# Side-chain substitutions in a minibinder against a MarR family regulator

The target was a MarR family winged helix-turn-helix transcriptional regulator from Rhodobacterales. The site was mostly helical and was faced by two helices of a 68-residue minibinder.

Target sequence: MSDDRSDMARAGSDSLDAKICFDIYATNLAFARFYSVWLEPHGLTYPNYLVLTLLWERDGQSLGEIGAALSLKSNTLTPLVKRMEAAGLLVRERSSVDERQVMLKLTTKGKALQTTLADLPACTVAATGQSHETLRALQLQLRQIRAHLGREPR

Starting binder: QMEELFRAFFLRFARRFLRIIENPEVSREEKEEIAEQFLAMFKFFRKKFGEPAARRLLEEFLEIARER

In silico complex, binder last:
Amino acid sequence: MSDDRSDMARAGSDSLDAKICFDIYATNLAFARFYSVWLEPHGLTYPNYLVLTLLWERDGQSLGEIGAALSLKSNTLTPLVKRMEAAGLLVRERSSVDERQVMLKLTTKGKALQTTLADLPACTVAATGQSHETLRALQLQLRQIRAHLGREPR
Amino acid sequence: QMEELFRAFFLRFARRFLRIIENPEVSREEKEEIAEQFLAMFKFFRKKFGEPAARRLLEEFLEIARER
């Protein structure tokens, strides 16, 4: 019985390639790059697309609501939405109810992109080469992992 | 493989676009934006995959449009 082989296997598992966090990180980048290819004809970044998806679901959300949904801090989100406004995708307006709030509303160009990109989520799923069942199971496991890591902020 | 995915995506959008241009509930301004975005997608496809592939895609689109 050789402990050297067990030690080498354990040393190999300490490499970046063996760590689940690397695979999660690399997978996120792969999705972002895939989406970016489809977004490029319209001058959109992946974060632009994420903001648009929230506004397509419910237009007229506050900057704070969008930031919370995307887990983005104000110093990251504000320049992003300013560029989206300059590109004609949305307008920023002070709330008439609470002038501390900045509301985001789609332009006609921003609304039209919902139609133009409607099939992108389905195309992305198909490109993974995985069955719907496999992807659903993975999604549930990832949600549980996130929930557990969020409960232990030590 | 990527070319096939883009072609399928474009043709799905093309069918949707043809329905939208005849829908009176969609404003003229929105139809114009969607048409510009359709053209942008075609130009991107042509640039990425070349003229022969783009010509075949255009022919497929025109066939779909004639069948309406």

The site comprised target residues between Phe34 and His42 and between Thr108 and Cys123. Each step introduced substitutions into the running best, initially the starting binder, and was judged against it. All structures and outcomes were predicted by computation, and none was checked by experiment.

## 1. Binder positions 9, 20, 33 and 48

Given leucine in place of Phe9, valine in place of Ile20, arginine in place of Glu33 and leucine in place of Lys48, the binder was predicted to bind far worse. No reliable complex emerged. Phe9 had rested against target Trp38, Leu117, Asp119, Leu120 and Cys123, so shrinking it may have been costly, although its effect was not isolated.

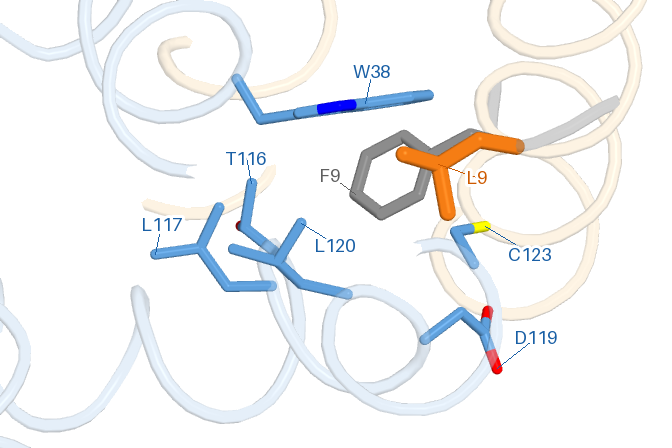
Leucine in place of binder Phe9, overlaid on the earlier pose near target Trp38 and Leu120, with the old side chain gray, the new one orange and target residues blue. In every panel, a dashed line is a polar contact in that particular model; some don't hold up in repeat predictions, and the text doesn't count them.

## 2. Binder positions 5, 6 and 40

There was reason to expect that serine in place of Leu5, lysine in place of Phe6 and glycine in place of Ala40 made binding much weaker. Ser5 and Lys6 still touched target Trp38, and Lys6 hydrogen-bonded to the backbone of target Val37, but these polar residues presumably covered the hydrophobic patch poorly. Gly40 made no lasting contact, and binder Gln37 lost its packing against target His42.

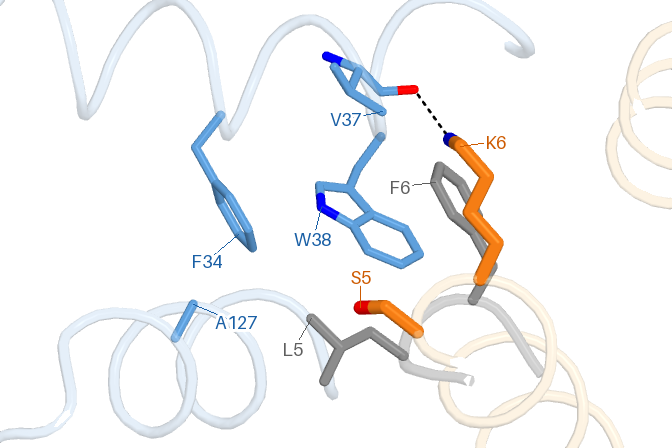
Lysine in place of binder Phe6 and serine in place of Leu5, near target Val37 and Trp38.

## 3. Binder position 5

Glutamate in place of Leu5 probably left the binder holding the target far less tightly. The new side chain still lay against target Trp38, so no lost contact explained the result. A negative charge may have been costly to shield from water beside the indole ring.

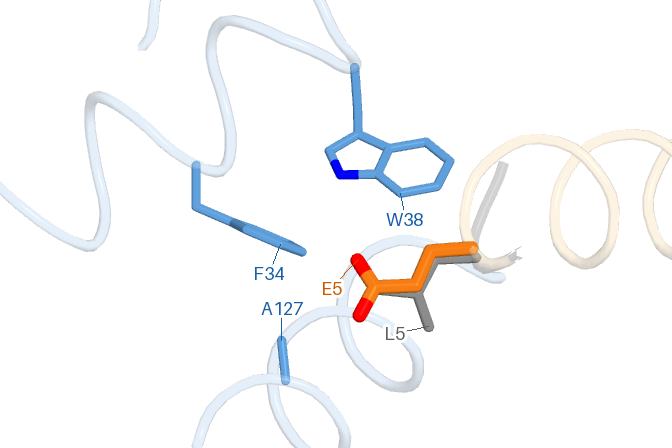
Glutamate in place of binder Leu5, near target Phe34 and Trp38.

## 4. Binder positions 5, 40 and 41

With glutamine in place of Leu5, lysine in place of Ala40 and histidine in place of Met41, the complex was predicted to form about as readily. His41 hydrogen-bonded to target His42, where methionine had only packed, perhaps offsetting the like charges of Lys40 and target Lys109 and the lost contact between binder Phe9 and target Leu117. Gln5 stayed against target Trp38, suggesting that charge, more than polarity, had harmed the glutamate variant. The running best was unchanged.

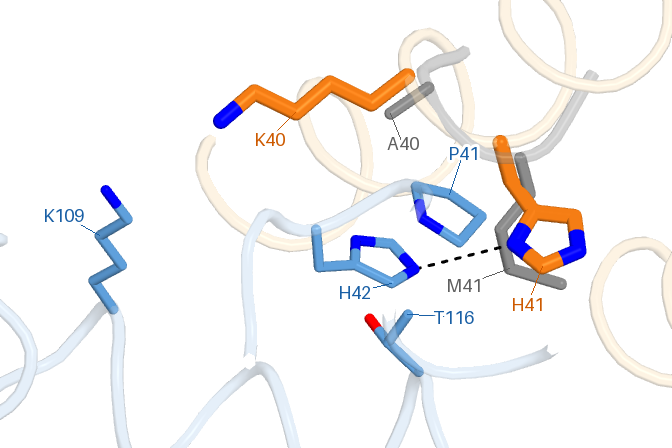
Histidine in place of binder Met41 and lysine in place of Ala40, near target His42 and Lys109.

## 5. Binder positions 13, 29 and 33

With glutamine in place of Phe13, glutamine in place of Glu29 and serine in place of Glu33, the design was a far inferior binder in the model, which could not dock it convincingly. Phe13 had covered target Thr115 and Thr116, both glutamates had touched target Thr108, and Glu33 had also reached target Lys109. Losing either the ring or the acidic groups could have mattered.

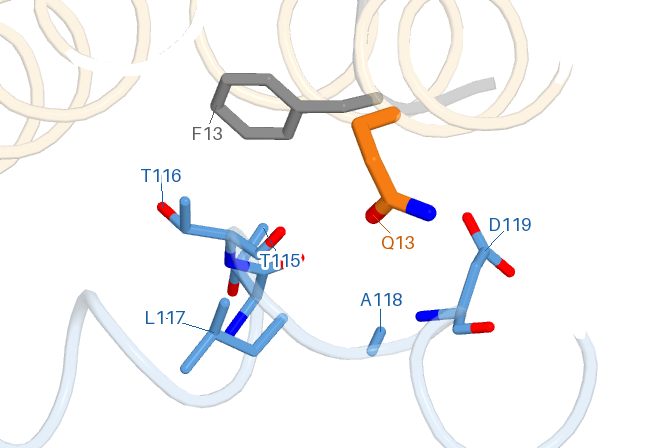
Glutamine in place of binder Phe13, overlaid on the earlier pose near target Thr115 and Thr116.

## 6. Binder positions 5, 33, 34 and 48

The variant with phenylalanine in place of Leu5, methionine in place of Glu33, glutamate in place of Ile34 and proline in place of Lys48 was predicted to be much less able to bind. Its placement was uncertain. Plausible causes included a charge where Ile34 had met target Ala112 and Thr115, and a proline disrupting the second helix.

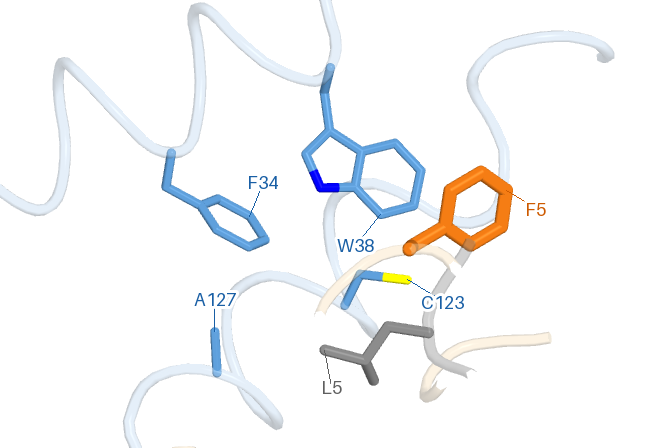
Phenylalanine in place of binder Leu5, near target Phe34, Trp38 and Cys123.

## 7. Binder positions 9, 29 and 33

Given leucine in place of Phe9, aspartate in place of Glu29 and glutamine in place of Glu33, the binder was expected to bind far worse. No dependable pose was found. As in step 1, both the ring beside target Trp38 and the acid beside target Lys109 were removed, so their contributions could not be separated.

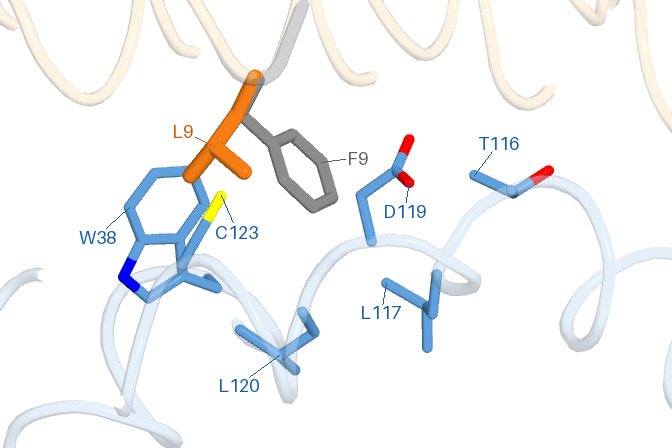
Leucine in place of binder Phe9, overlaid on the earlier pose near target Trp38, Leu117 and Leu120.

## 8. Binder position 16

The model indicated that tyrosine in place of Arg16 made binding much weaker, and it left the binding mode unresolved. Arginine had lain against target Thr115 and formed a salt bridge with target Asp119. Neutral tyrosine could not supply that charge pairing, which probably accounted for the loss.

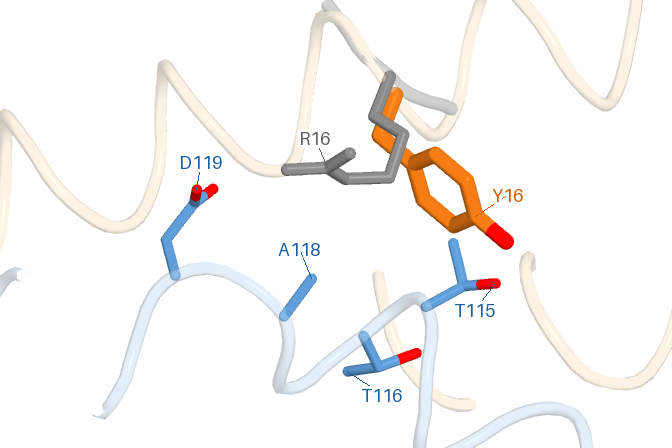
Tyrosine in place of binder Arg16, overlaid on the earlier pose near target Thr115 and Asp119.

## 9. Binder positions 30, 34 and 44

Leucine in place of Glu30, leucine in place of Ile34 and histidine in place of Phe44 probably left the binder holding the target more tightly. Leu30 kept the contact with target Thr108 and added target Ala112, whose methyl group suited a nonpolar neighbor. Leu34 still met target Ala112 and Thr115. His44 retained target Pro41 and exchanged packing on target Glu40 for a hydrogen bond to the target Val37 backbone, while binder Ile20 loosened from target Thr115. No substitution could be credited alone, and all three entered the running best.

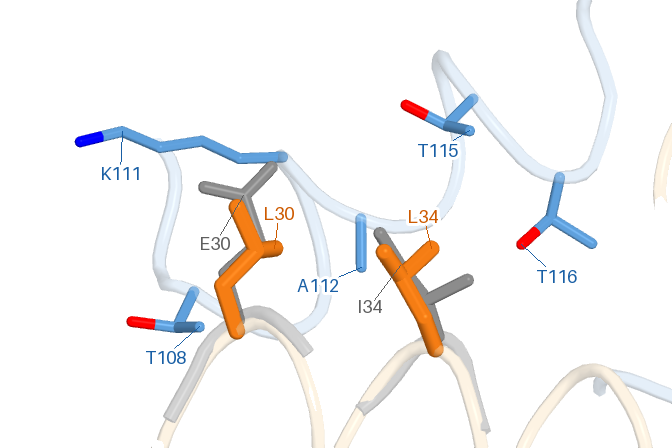
Leucine in place of binder Ile34 and Glu30, near target Thr108, Ala112 and Thr115.

## 10. Binder position 13

With isoleucine in place of Phe13, the complex was predicted to form less readily. The ring had covered target Thr115 and Thr116, whereas isoleucine only grazed target Thr116 and Asp119. Binder Phe9 also lost target Leu117, and a new hydrogen bond from binder Gln37 to the target Leu113 backbone did not compensate. Hydrophobicity without the ring's shape appeared insufficient.

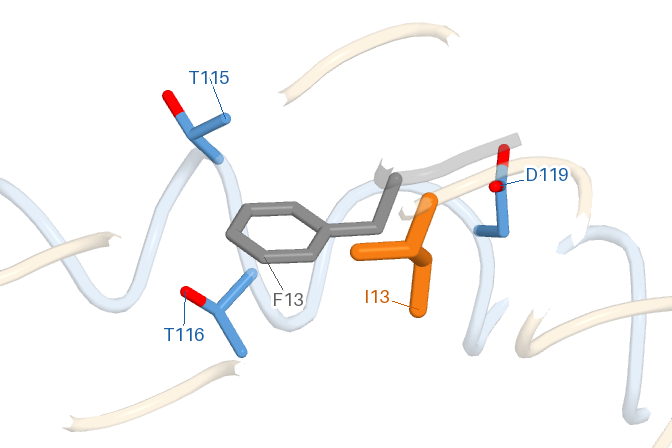
Isoleucine in place of binder Phe13, near target Thr115, Thr116 and Asp119.

## 11. Binder positions 9, 13 and 40

With methionine in place of Phe9, tryptophan in place of Phe13 and glycine in place of Ala40, the design was computed to be a far inferior binder. Met9 no longer reached target Leu117 or Asp119, Trp13 hydrogen-bonded to target Thr116 but left Thr115, and Gly40 gave up target Pro41. The lost packing apparently outweighed both that bond and a new contact between binder Glu33 and target Ala112.

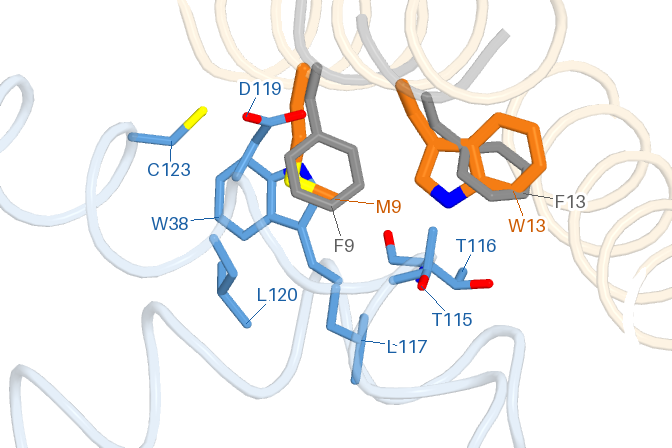
Methionine in place of binder Phe9 and tryptophan in place of Phe13, near target Trp38, Thr116 and Leu120.

## 12. Binder positions 16, 20 and 40

The variant with tyrosine in place of Arg16, glutamine in place of Ile20 and methionine in place of Ala40 was predicted to be far less able to bind, and had no credible pose. In the running best, Arg16 both paired with target Asp119 and hydrogen-bonded to the target Thr115 backbone. Judging from step 8, the tyrosine alone could have sufficed.

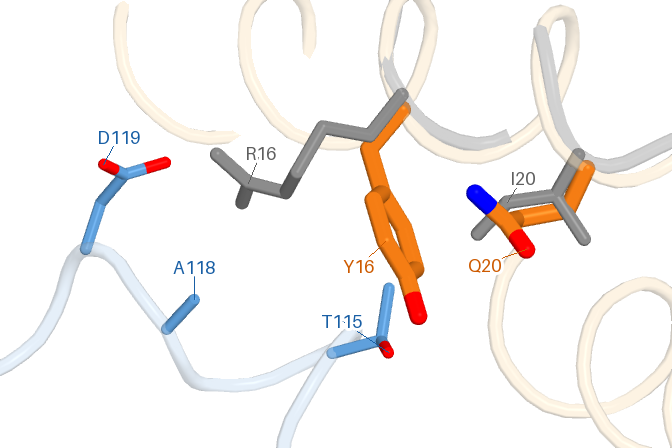
Tyrosine in place of binder Arg16 and glutamine in place of Ile20, overlaid on the earlier pose near target Thr115 and Asp119.

## 13. Binder positions 5, 9 and 12

Given valine in place of Leu5, leucine in place of Phe9 and leucine in place of Arg12, the binder was predicted to bind far worse. Val5 fell short of target Trp38, and Leu9 kept only target Trp38 and Cys123. Leu12 touched target Asp119 but offered its carboxylate no polar partner. Although binder Arg16 gained target Ala118, the shorter side chains seemed to leave the hydrophobic patch underfilled.

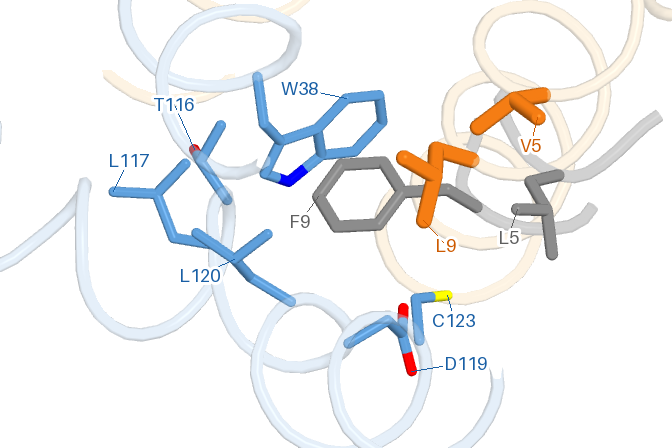
Leucine in place of binder Phe9 and valine in place of Leu5, near target Trp38, Leu120 and Cys123.

## 14. Binder position 37

There was reason to expect that glutamate in place of Gln37 made binding much weaker. The model found no trustworthy arrangement. Glutamine had nestled among target His42, Ala112, Leu113 and Thr116, hydrogen-bonding to Thr116 and the target Lys109 backbone. Glutamate had nearly the same shape, pointing to its charge or its lack of a hydrogen-bond donor as the cause.

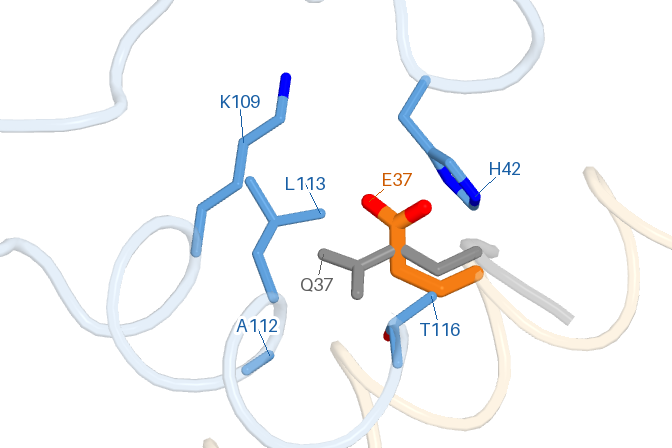
Glutamate in place of binder Gln37, near target His42, Lys109 and Thr116.

## 15. Binder positions 6, 13 and 33

Methionine in place of Phe6, serine in place of Phe13 and lysine in place of Glu33 probably left the binder holding the target far less tightly. No settled pose was obtained. Serine was presumably too small to cover target Thr115 and Thr116, and Lys33 may have repelled target Lys109. The effect of methionine beside target Val37 and Trp38 could not be distinguished.

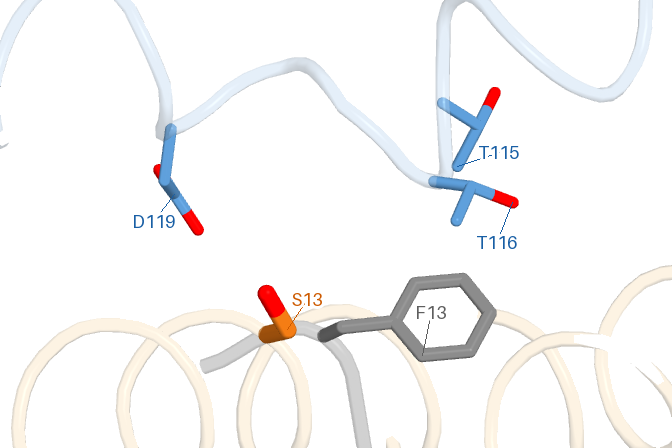
Serine in place of binder Phe13, near target Thr115, Thr116 and Asp119.

## 16. Binder position 37

With lysine in place of Gln37, the complex was predicted to form far less readily and lacked a well-defined geometry. Lysine could donate hydrogen bonds, but brought extra length and a positive charge near target His42 and Lys109. Together with step 14, this suggested that the enclosed position disfavored either charge.

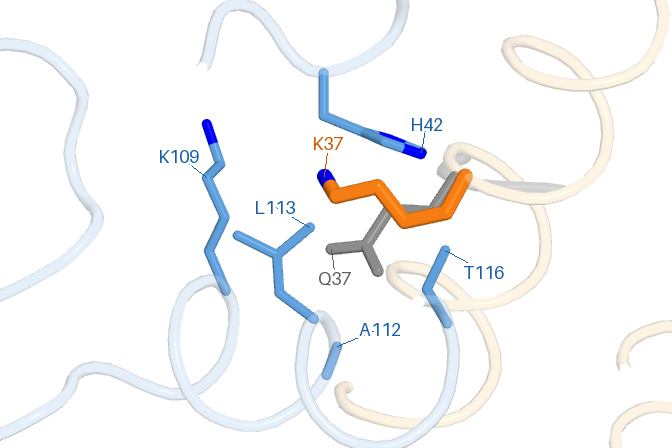
Lysine in place of binder Gln37, near target His42, Lys109 and Thr116.

## 17. Binder position 37

With asparagine in place of Gln37, the design was a superior binder in the model. Asparagine kept the packing against target His42 and Thr116 and the hydrogen bond to Thr116. It relinquished target Lys109, Ala112 and Leu113, and binder Phe9 lost target Cys123, so the contacts did not explain the gain. The shorter neutral amide may have fitted with less strain. Asn37 joined the running best.

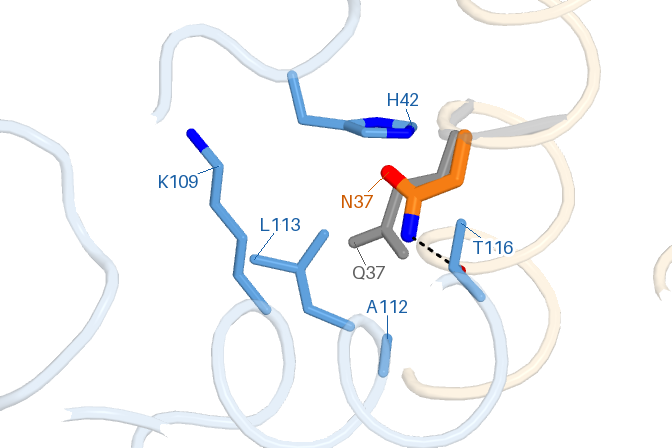
Asparagine in place of binder Gln37, near target His42 and Thr116.

## 18. Binder positions 5, 6, 16 and 40

The variant with isoleucine in place of Leu5, methionine in place of Phe6, leucine in place of Arg16 and leucine in place of Ala40 was predicted to be far less able to bind. Ile5 kept target Trp38, Met6 added target Val37, binder Phe9 regained target Cys123, and Leu40, like alanine, only brushed the target. Leu16 still touched target Thr115 but lost the hydrogen bond to its backbone and the salt bridge to target Asp119, the likeliest cause.

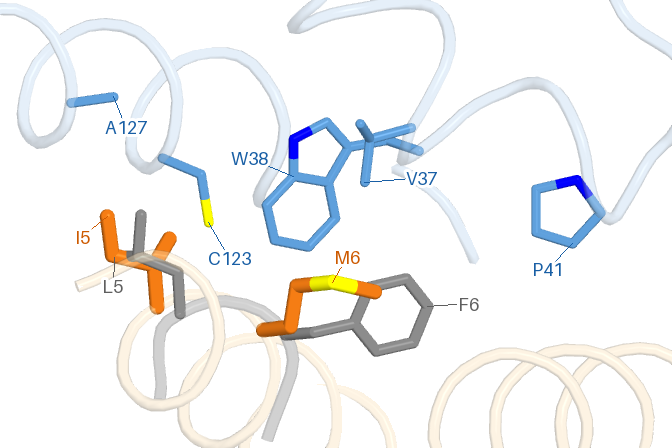
Methionine in place of binder Phe6 and isoleucine in place of Leu5, near target Val37 and Trp38.

## 19. Binder positions 5, 6, 8 and 12

Given methionine in place of Leu5, methionine in place of Phe6, glutamine in place of Ala8 and asparagine in place of Arg12, the binder was predicted to bind better. Met5 extended beyond target Trp38 to Phe34 and Cys123, and Met6 added target Val37, suggesting that long, flexible side chains suited this patch. Asn12 replaced a salt bridge to target Asp119 with a hydrogen bond, while Gln8, like alanine, made no persistent contact. Binder Phe9 and Ala40 also gained packing on target Cys123 and Pro41, respectively. All four substitutions were kept, with their individual effects unresolved.

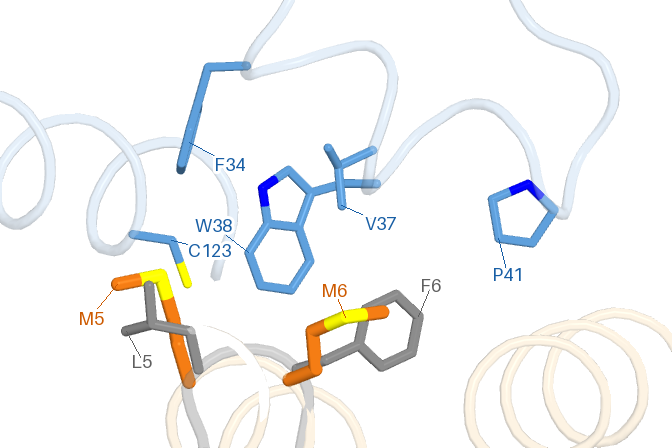
Methionine in place of binder Leu5 and Phe6, near target Phe34, Val37, Trp38 and Cys123.

## The final design and what the predictions favored

The best design combined the substitutions of steps 9, 17 and 19. It was predicted to bind far better than the starting binder, through a confidently modelled interface.

Final binder: QMEEMMRQFFLNFARRFLRIIENPEVSRELKEELAENFLAMFKHFRKKFGEPAARRLLEEFLEIARER

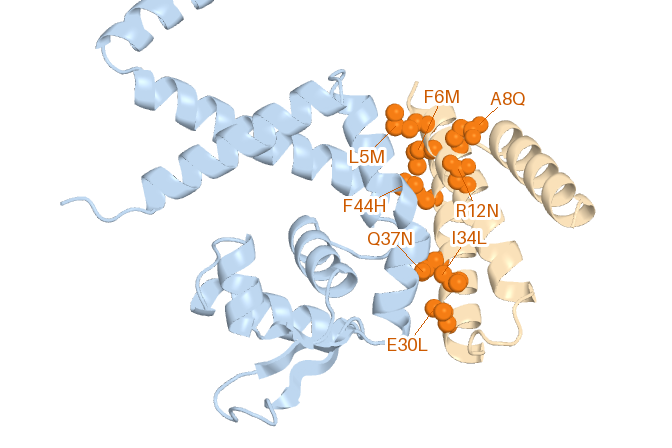
The final complex, with the target pale blue, the binder pale orange and side chains that differ from the start as orange spheres.

On the first binder helix, the predictions favored nonpolar cover around target Trp38, supplied by methionines at positions 5 and 6 and phenylalanine at 9. They also favored phenylalanine at 13, over target Thr115 and Thr116, and arginine at 16, paired with target Asp119. Position 12 accepted a neutral hydrogen-bonding partner for that aspartate.

On the second helix, they favored a short neutral amide at 37, bonded to target Thr116. Leucines at 30 and 34 beside target Ala112, and histidine at 44 beside target Pro41, were favored as a group.

Single substitutions argued against a negative charge at 5, isoleucine at 13, tyrosine at 16 and either charge at 37. Replacing Phe9 or Glu33 always accompanied much weaker predicted binding, but neither was changed alone, so the case for keeping them was less direct.